# Nanobody mutations against a bacterial OsmC family peroxiredoxin

Target, an OsmC family peroxiredoxin: MPDVRVDLHWTGTGLEFEGGPSGGVRVRLDGNSRSAISPIQAMLLSLVGCTAADIVDILTKMRVPLDGLEVVAEGDRAPEPPRRFVRIRLVYRVHVPEDARAKVERAVALSHEKYCSVLHTLRPDVVIETAIELVP

Starting nanobody, numbered sequentially along the chain: QVQLVESGGGLVQSGDSLRLSCTASGRIRSGYINGWYRQAPGKRRELVADIFIDGVIEYADSVKGRFTISRDNTKDTVYLQMNSLKPEDTAVYYCNAGKLRRRFDYWGKGTQVTVSS

All structures and changes in binding described here are computed, not measured.

## Round 1: Asp105 to Glu

The binder's Asp105, in CDR3, only grazes the target's Lys61. What happens when Glu lengthens it by one carbon?

Prediction: The variant ranks far worse than the starting sequence and has no reliable pose. The charge is unchanged, and such a faint original contact does not explain the loss.

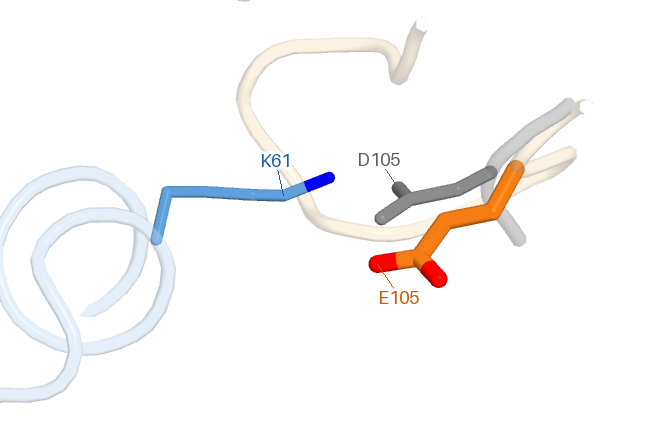
Asp105 to Glu near the target's Lys61, overlaid on the parent pose, with the old side chain gray, the new one orange and target residues blue. Each close-up shows one of several predicted models, with close polar atoms joined by dashes; the text counts only contacts that most of the models share.

## Round 2: Ile33 to Glu and Arg101 to Tyr

In CDR1, Ile33 rests against the target's Lys61. In CDR3, Arg101 forms a salt bridge with the target's Asp54 and a backbone hydrogen bond to its Asp57. How do an acid and an aromatic ring fare here?

Prediction: The modelled interaction gets weaker. Glu33 hardly reaches Lys61, though the binder's Asp105 now pairs with that lysine. Tyr101 lies against the target's Ala53, Asp54 and Asp57 and hydrogen-bonds to both aspartates, but cannot form a salt bridge. Lost packing or lost charge could be responsible.

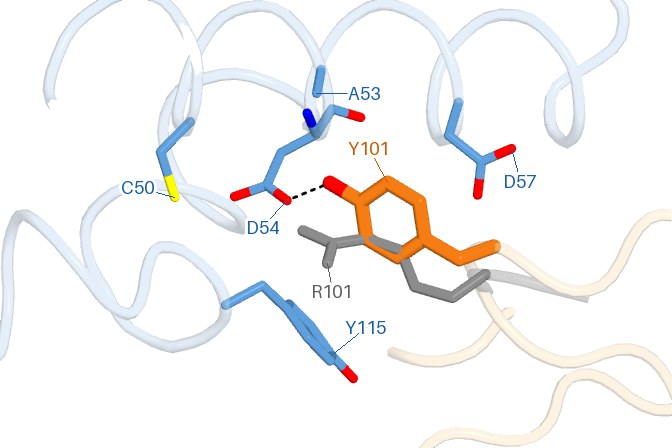
Arg101 to Tyr beside the target's Ala53, Asp54 and Asp57.

## Round 3: Leu100 to Ile and Arg102 to Trp

Leu100 in CDR3 sits against the target's Ile58 and Tyr115, while Arg102 hydrogen-bonds to the target's Lys61 through its backbone. What follows from changing both side chains?

Prediction: Predicted affinity increases, and this variant becomes the parent sequence. Ile100 and Trp102 keep the same contacts, and Arg101 gains one with the target's Ala53. The loop may settle more favorably, but neither mutation can be credited alone.

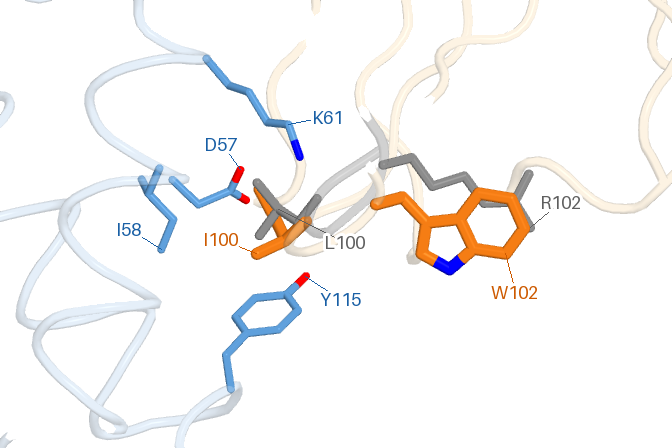
Leu100 to Ile and Arg102 to Trp near the target's Ile58, Lys61 and Tyr115.

## Round 4: Glu58 to Asn and Ile100 to Val

Glu58 in CDR2 forms salt bridges with the target's Arg63 and Lys103, and Ile100 touches the target's Ile58 and Tyr115. How do two shorter side chains compare?

Prediction: The pair is far inferior by the score, and its placement is uncertain. Asn removes a charge and Val trims a hydrophobic contact, so either could contribute.

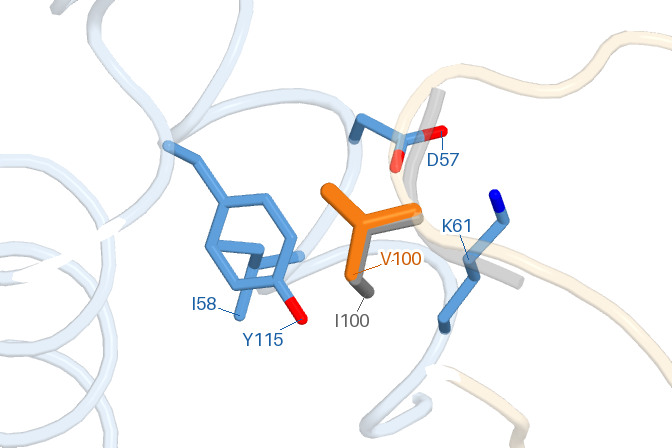
Ile100 to Val near the target's Ile58 and Tyr115.

## Round 5: Asp50 to Leu

Asp50 in CDR2 pairs with Arg63, which sits in a target loop. What does a hydrophobic residue do in its place?

Prediction: Predicted affinity is lower. The pose shifts, with Leu50 lying against the target's Lys61 and Met62, and framework residues Tyr37 and Leu47 gaining contacts nearby. Phe52 leaves the target's Lys61, Ile53 leaves its Leu110, and the binder's Asp54 loses a salt bridge with its Arg106. The Asp50 charge pair probably helps hold CDR2 in position.

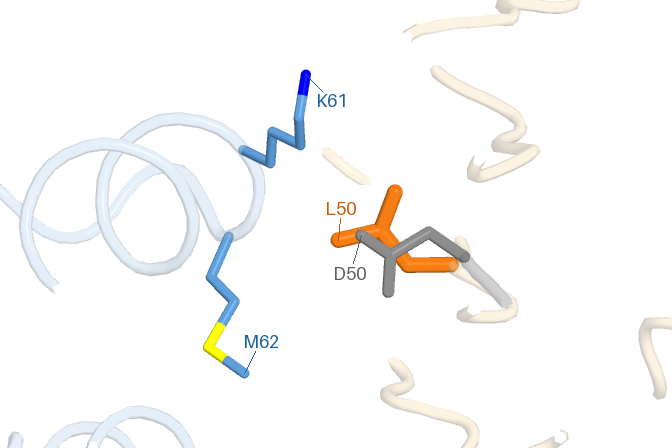
Asp50 to Leu by the target's Lys61 and Met62, with the old binder overlaid on the new pose.

## Round 6: Ser30 to Tyr and Glu58 to Ile

Ser30 in CDR1 has no lasting contact with the target, whereas Glu58 bridges the target's Arg63 and Lys103. What comes of making both more hydrophobic?

Prediction: This design ranks much worse, with no dependable binding position. Losing both salt bridges is a plausible cause, though the bulk of Tyr30 may also matter.

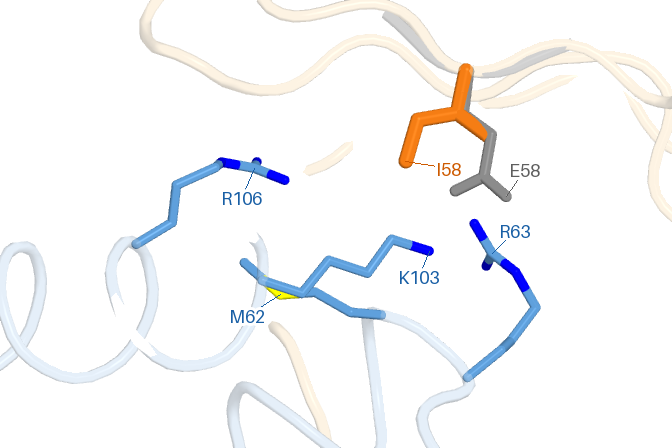
Glu58 to Ile, overlaid on the parent pose near the target's Arg63 and Lys103.

## Round 7: Ile100 to Arg

Ile100 meets the target's Ile58 and Tyr115, both on helices. How does a long, positively charged side chain fare there?

Prediction: Predicted affinity decreases sharply, and the complex cannot be modelled with confidence. This patch probably favors a compact hydrophobic partner, since burying a charge against it would be costly.

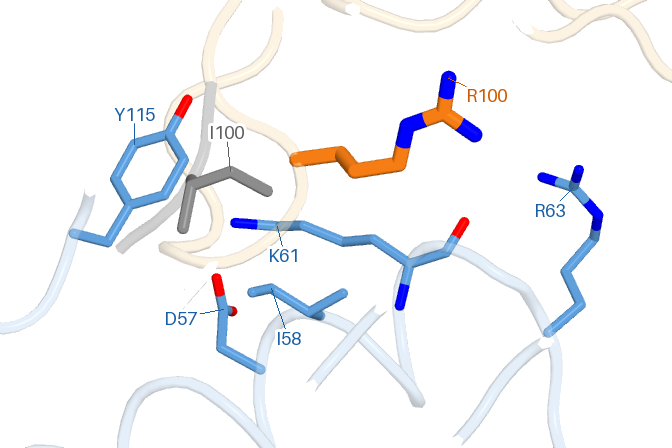
Ile100 to Arg, overlaid on the parent pose near the target's Ile58 and Tyr115.

## Round 8: Ile53 to Val

In the parent sequence, Ile53 of CDR2 nestles against the target's Leu110 and Tyr115. What is the effect of removing one carbon?

Prediction: The variant is superior by the score and becomes the parent sequence. Val53 keeps both contacts. The smaller branched side chain may fit more comfortably, although the contacts alone show no reason for the gain.

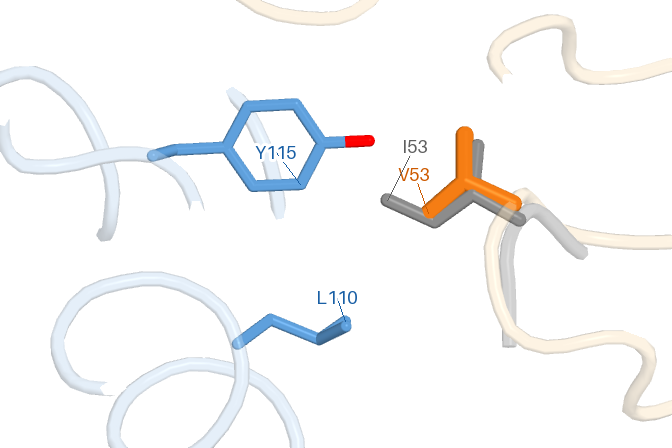
Ile53 to Val beside the target's Leu110 and Tyr115.

## Round 9: Ile33 to Lys and Glu58 to Asp

Ile33 leans on the target's Lys61, and Glu58 reaches both its Arg63 and Lys103. What happens with a positive charge at the first position and a shorter acid at the second?

Prediction: The modelled interaction is weaker. Lys33 still touches Lys61, while Asp58 pairs only with Arg63. Asp seems too short to reach both partners, and bringing two lysines together may add a penalty.

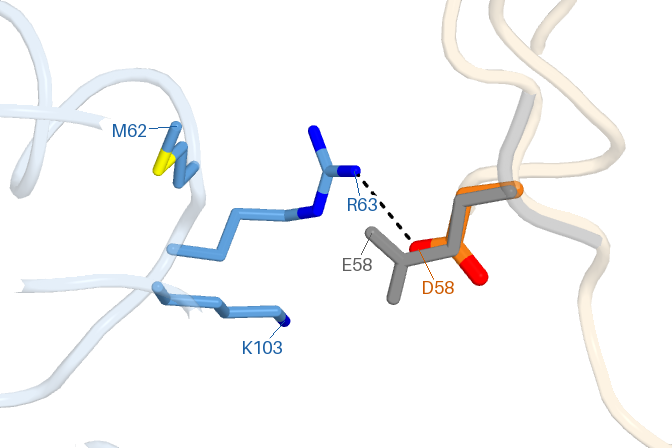
Glu58 to Asp with the target's Met62, Arg63 and Lys103.

## Round 10: Phe52 to Tyr and Arg101 to Asn

Phe52 in CDR2 contacts the target's Ile58, Lys61, Met62 and Leu110. Arg101 engages the target's Ala53, Asp54 and Asp57. How do an added hydroxyl and a short amide compare?

Prediction: The design ranks far below the parent sequence and yields no trustworthy pose. The hydroxyl may sit poorly in a largely hydrophobic site, and Asn cannot supply the salt bridge. Their effects cannot be separated.

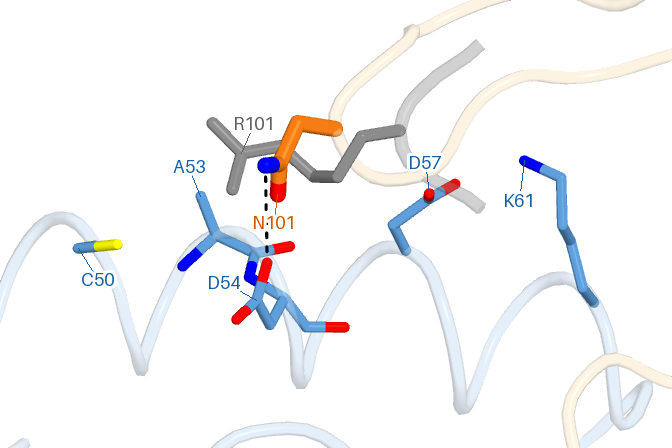
Arg101 to Asn near the target's Ala53, Asp54 and Asp57.

## Round 11: Asp50 to Gln and Ile100 to Val

Asp50 pairs with the target's Arg63, and Ile100 covers the target's Ile58 and Tyr115. What do a neutral amide and a smaller branch bring?

Prediction: Predicted affinity is much lower, with the pose unresolved. Removing the charge fits the loss seen with Leu50. Val100 has now appeared twice, but each time alongside the removal of an acid, so its own effect is unknown.

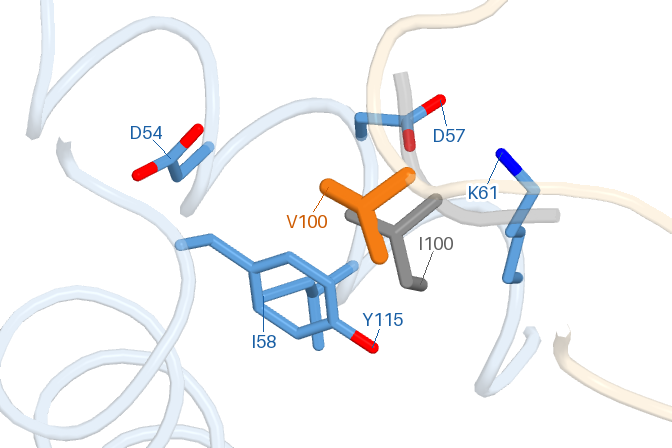
Ile100 to Val with the target's Asp57, Ile58 and Tyr115.

## Round 12: Asp54 to Trp

The binder's Asp54, in CDR2, forms a salt bridge with the target's Arg106 and touches its Leu110. How does a large aromatic residue fare?

Prediction: The variant is greatly inferior by the score, and no convincing pose emerges. Trp gives up the charge pair and may also crowd the target helix.

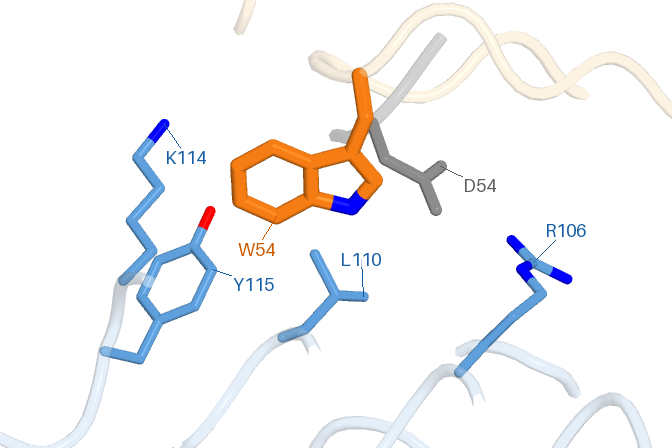
The binder's Asp54 to Trp, overlaid on the parent pose near the target's Arg106 and Leu110.

## Round 13: Arg29 to Thr and Phe104 to Pro

Neither Arg29 in CDR1 nor Phe104 in CDR3 touches the target consistently. What happens when both are replaced?

Prediction: The modelled interaction gets stronger, and the variant becomes the parent sequence. Neither new residue makes a steady target contact, so the effect is presumably indirect. Pro may restrain CDR3 in a useful shape, but Thr29 could equally be responsible.

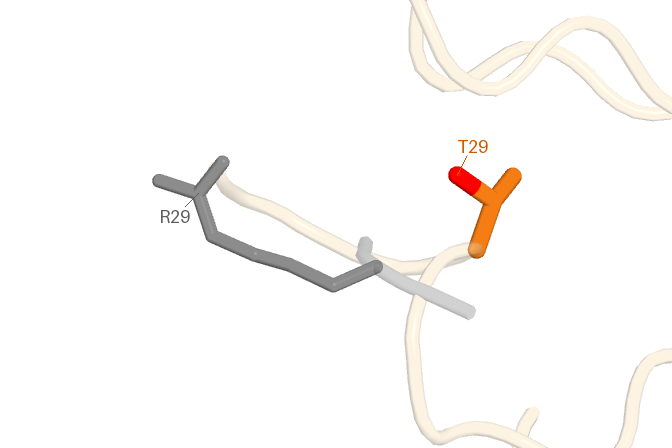
Arg29 to Thr, with the old binder overlaid on the new pose and no target residue close enough to draw.

## Round 14: Gly31 to Leu and Lys99 to Leu

Gly31 in CDR1 just brushes the target's Tyr115, and the backbone of Lys99 in CDR3 hydrogen-bonds to the target's Lys61. What does leucine do at both sites?

Prediction: Predicted affinity falls steeply, and the binder has no well-defined placement. Gly31 may leave room or allow a backbone shape that Leu cannot, or Leu99 may disturb CDR3.

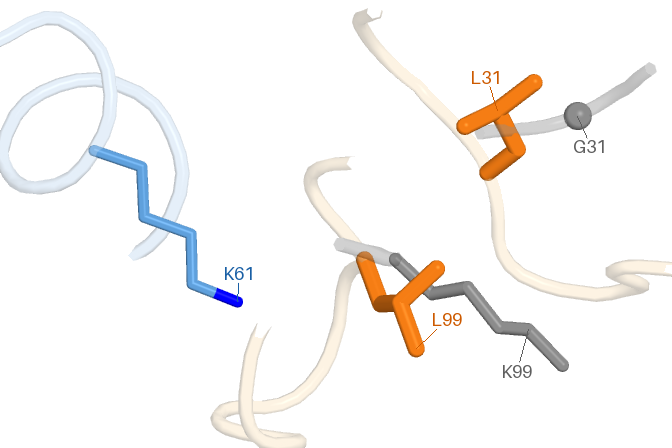
Lys99 to Leu and Gly31 to Leu, shown with the target's Lys61.

## Round 15: Arg101 to Ile

Arg101 lies along the target's Ala53 and Asp57, with a salt bridge to its Asp54 and a backbone hydrogen bond to Asp57. How does a hydrophobic side chain compare?

Prediction: The modelled interaction gets much weaker. Ile101 touches both aspartates and keeps the backbone bond, but loses the salt bridge and the Ala53 contact. This single mutation suggests that the acidic patch needs a long, positive partner, consistent with the variants carrying Tyr and Asn.

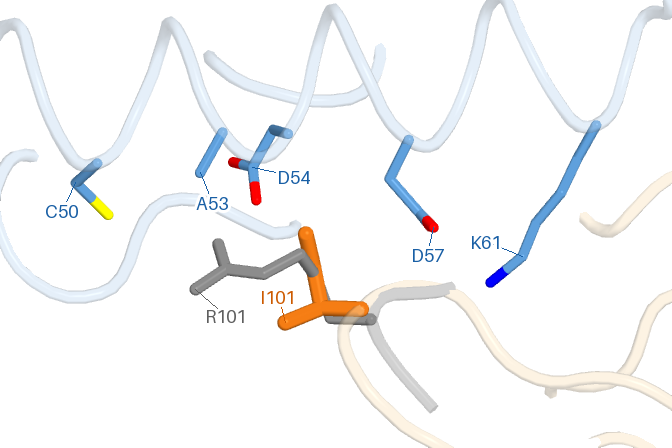
Arg101 to Ile beside the target's Ala53, Asp54 and Asp57.

## Round 16: Asp50 to Leu and Val56 to Ile

In CDR2, Asp50 pairs with the target's Arg63, and Val56 rests on the target's Arg106. What follows from adding hydrophobic surface at both?

Prediction: The pair ranks far worse. Ile56 reaches the target's Leu110 as well as Arg106, and Leu50 again meets its Lys61 and Met62. The framework gains and CDR2 losses of round 5 recur, including the broken salt bridge to Arg106. That points to Leu50 as a cause and leaves the share of Ile56 unclear.

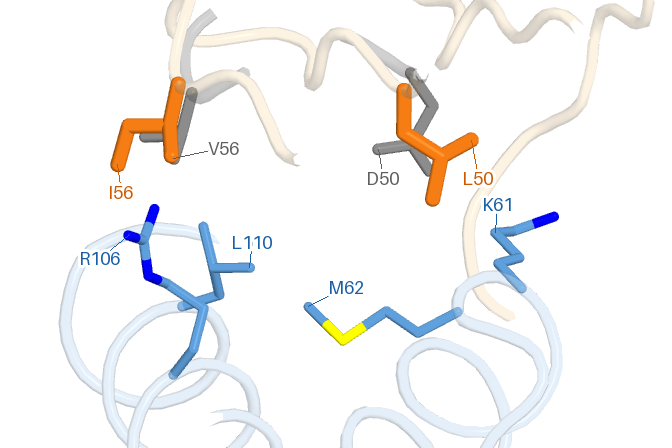
Asp50 to Leu and Val56 to Ile near the target's Lys61, Met62, Arg106 and Leu110, with the old binder overlaid on the new pose.

## Round 17: Ile33 to Met and Arg101 to Ile

Ile33 contacts the target's Lys61, while Arg101 engages its Ala53, Asp54 and Asp57. How does a flexible methionine combine with isoleucine?

Prediction: Predicted affinity is far lower. Met33 still touches Lys61, and Ile101 meets the target's Asp54 and Tyr115, keeping its backbone bond to Asp57. Trp102 gains contact with Asp57, the backbone bond to Lys61 passes from Trp102 to Arg103, and Val53 leaves the target's Leu110. Ile101 alone already causes a large loss, so the missing salt bridge is the likeliest reason.

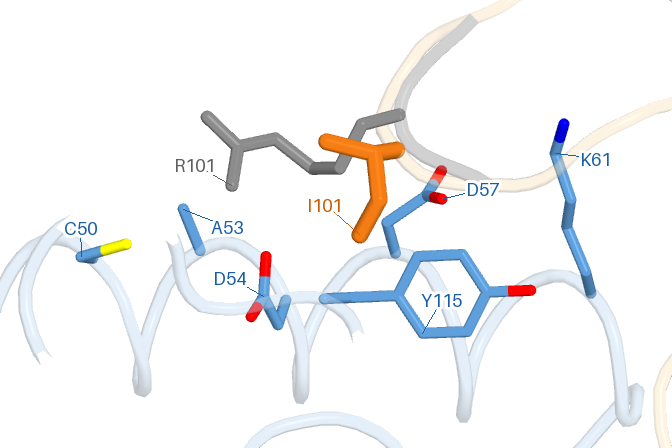
Arg101 to Ile near the target's Asp54, Asp57 and Tyr115.

## What this target wants from a binder

The best design comes from round 13 and carries Arg29 to Thr, Ile53 to Val, Leu100 to Ile, Arg102 to Trp and Phe104 to Pro. It ranks far better than the start, and its interface is predicted with confidence.

Final sequence: QVQLVESGGGLVQSGDSLRLSCTASGRITSGYINGWYRQAPGKRRELVADIFVDGVIEYADSVKGRFTISRDNTKDTVYLQMNSLKPEDTAVYYCNAGKIRWRPDYWGKGTQVTVSS

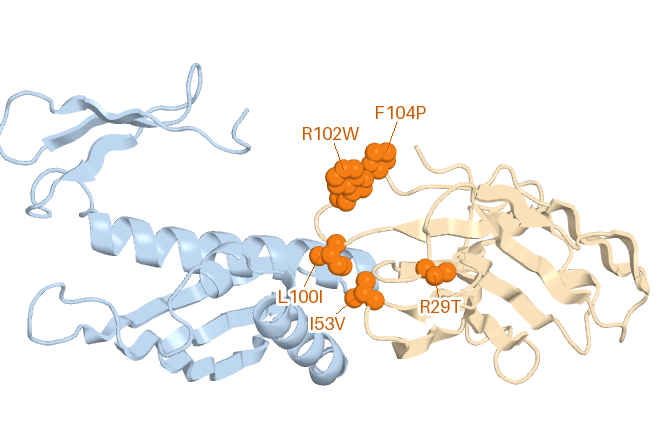
The final complex, with the target pale blue, the binder pale orange and the side chains that differ from the start as orange spheres.

The predictions favor acids in CDR2 facing the target's basic residues: Asp50 for Arg63, Asp54 for Arg106, and Glu58 for both Arg63 and Lys103. Glu58 is only ever changed alongside another residue, so its case is less direct. In CDR3 they favor Arg101 opposite the target's Asp54, and the final model adds a salt bridge from Arg103 to the target's Asp57.

Hydrophobic side chains complete the interface. The binder's Phe52, Val53 and Ile100 cover the target's Ile58, Met62, Leu110 and Tyr115. Ile33 rests on the target's Lys61, which also hydrogen-bonds to the backbone at binder positions 99 and 102.

The predictions argue against trading salt bridges for hydrophobic bulk at binder positions 50, 54 and 101, putting Arg at 100, or lengthening Asp105 to Glu. They favor keeping the charge pairs while adjusting the hydrophobic fit and the loop residues around them.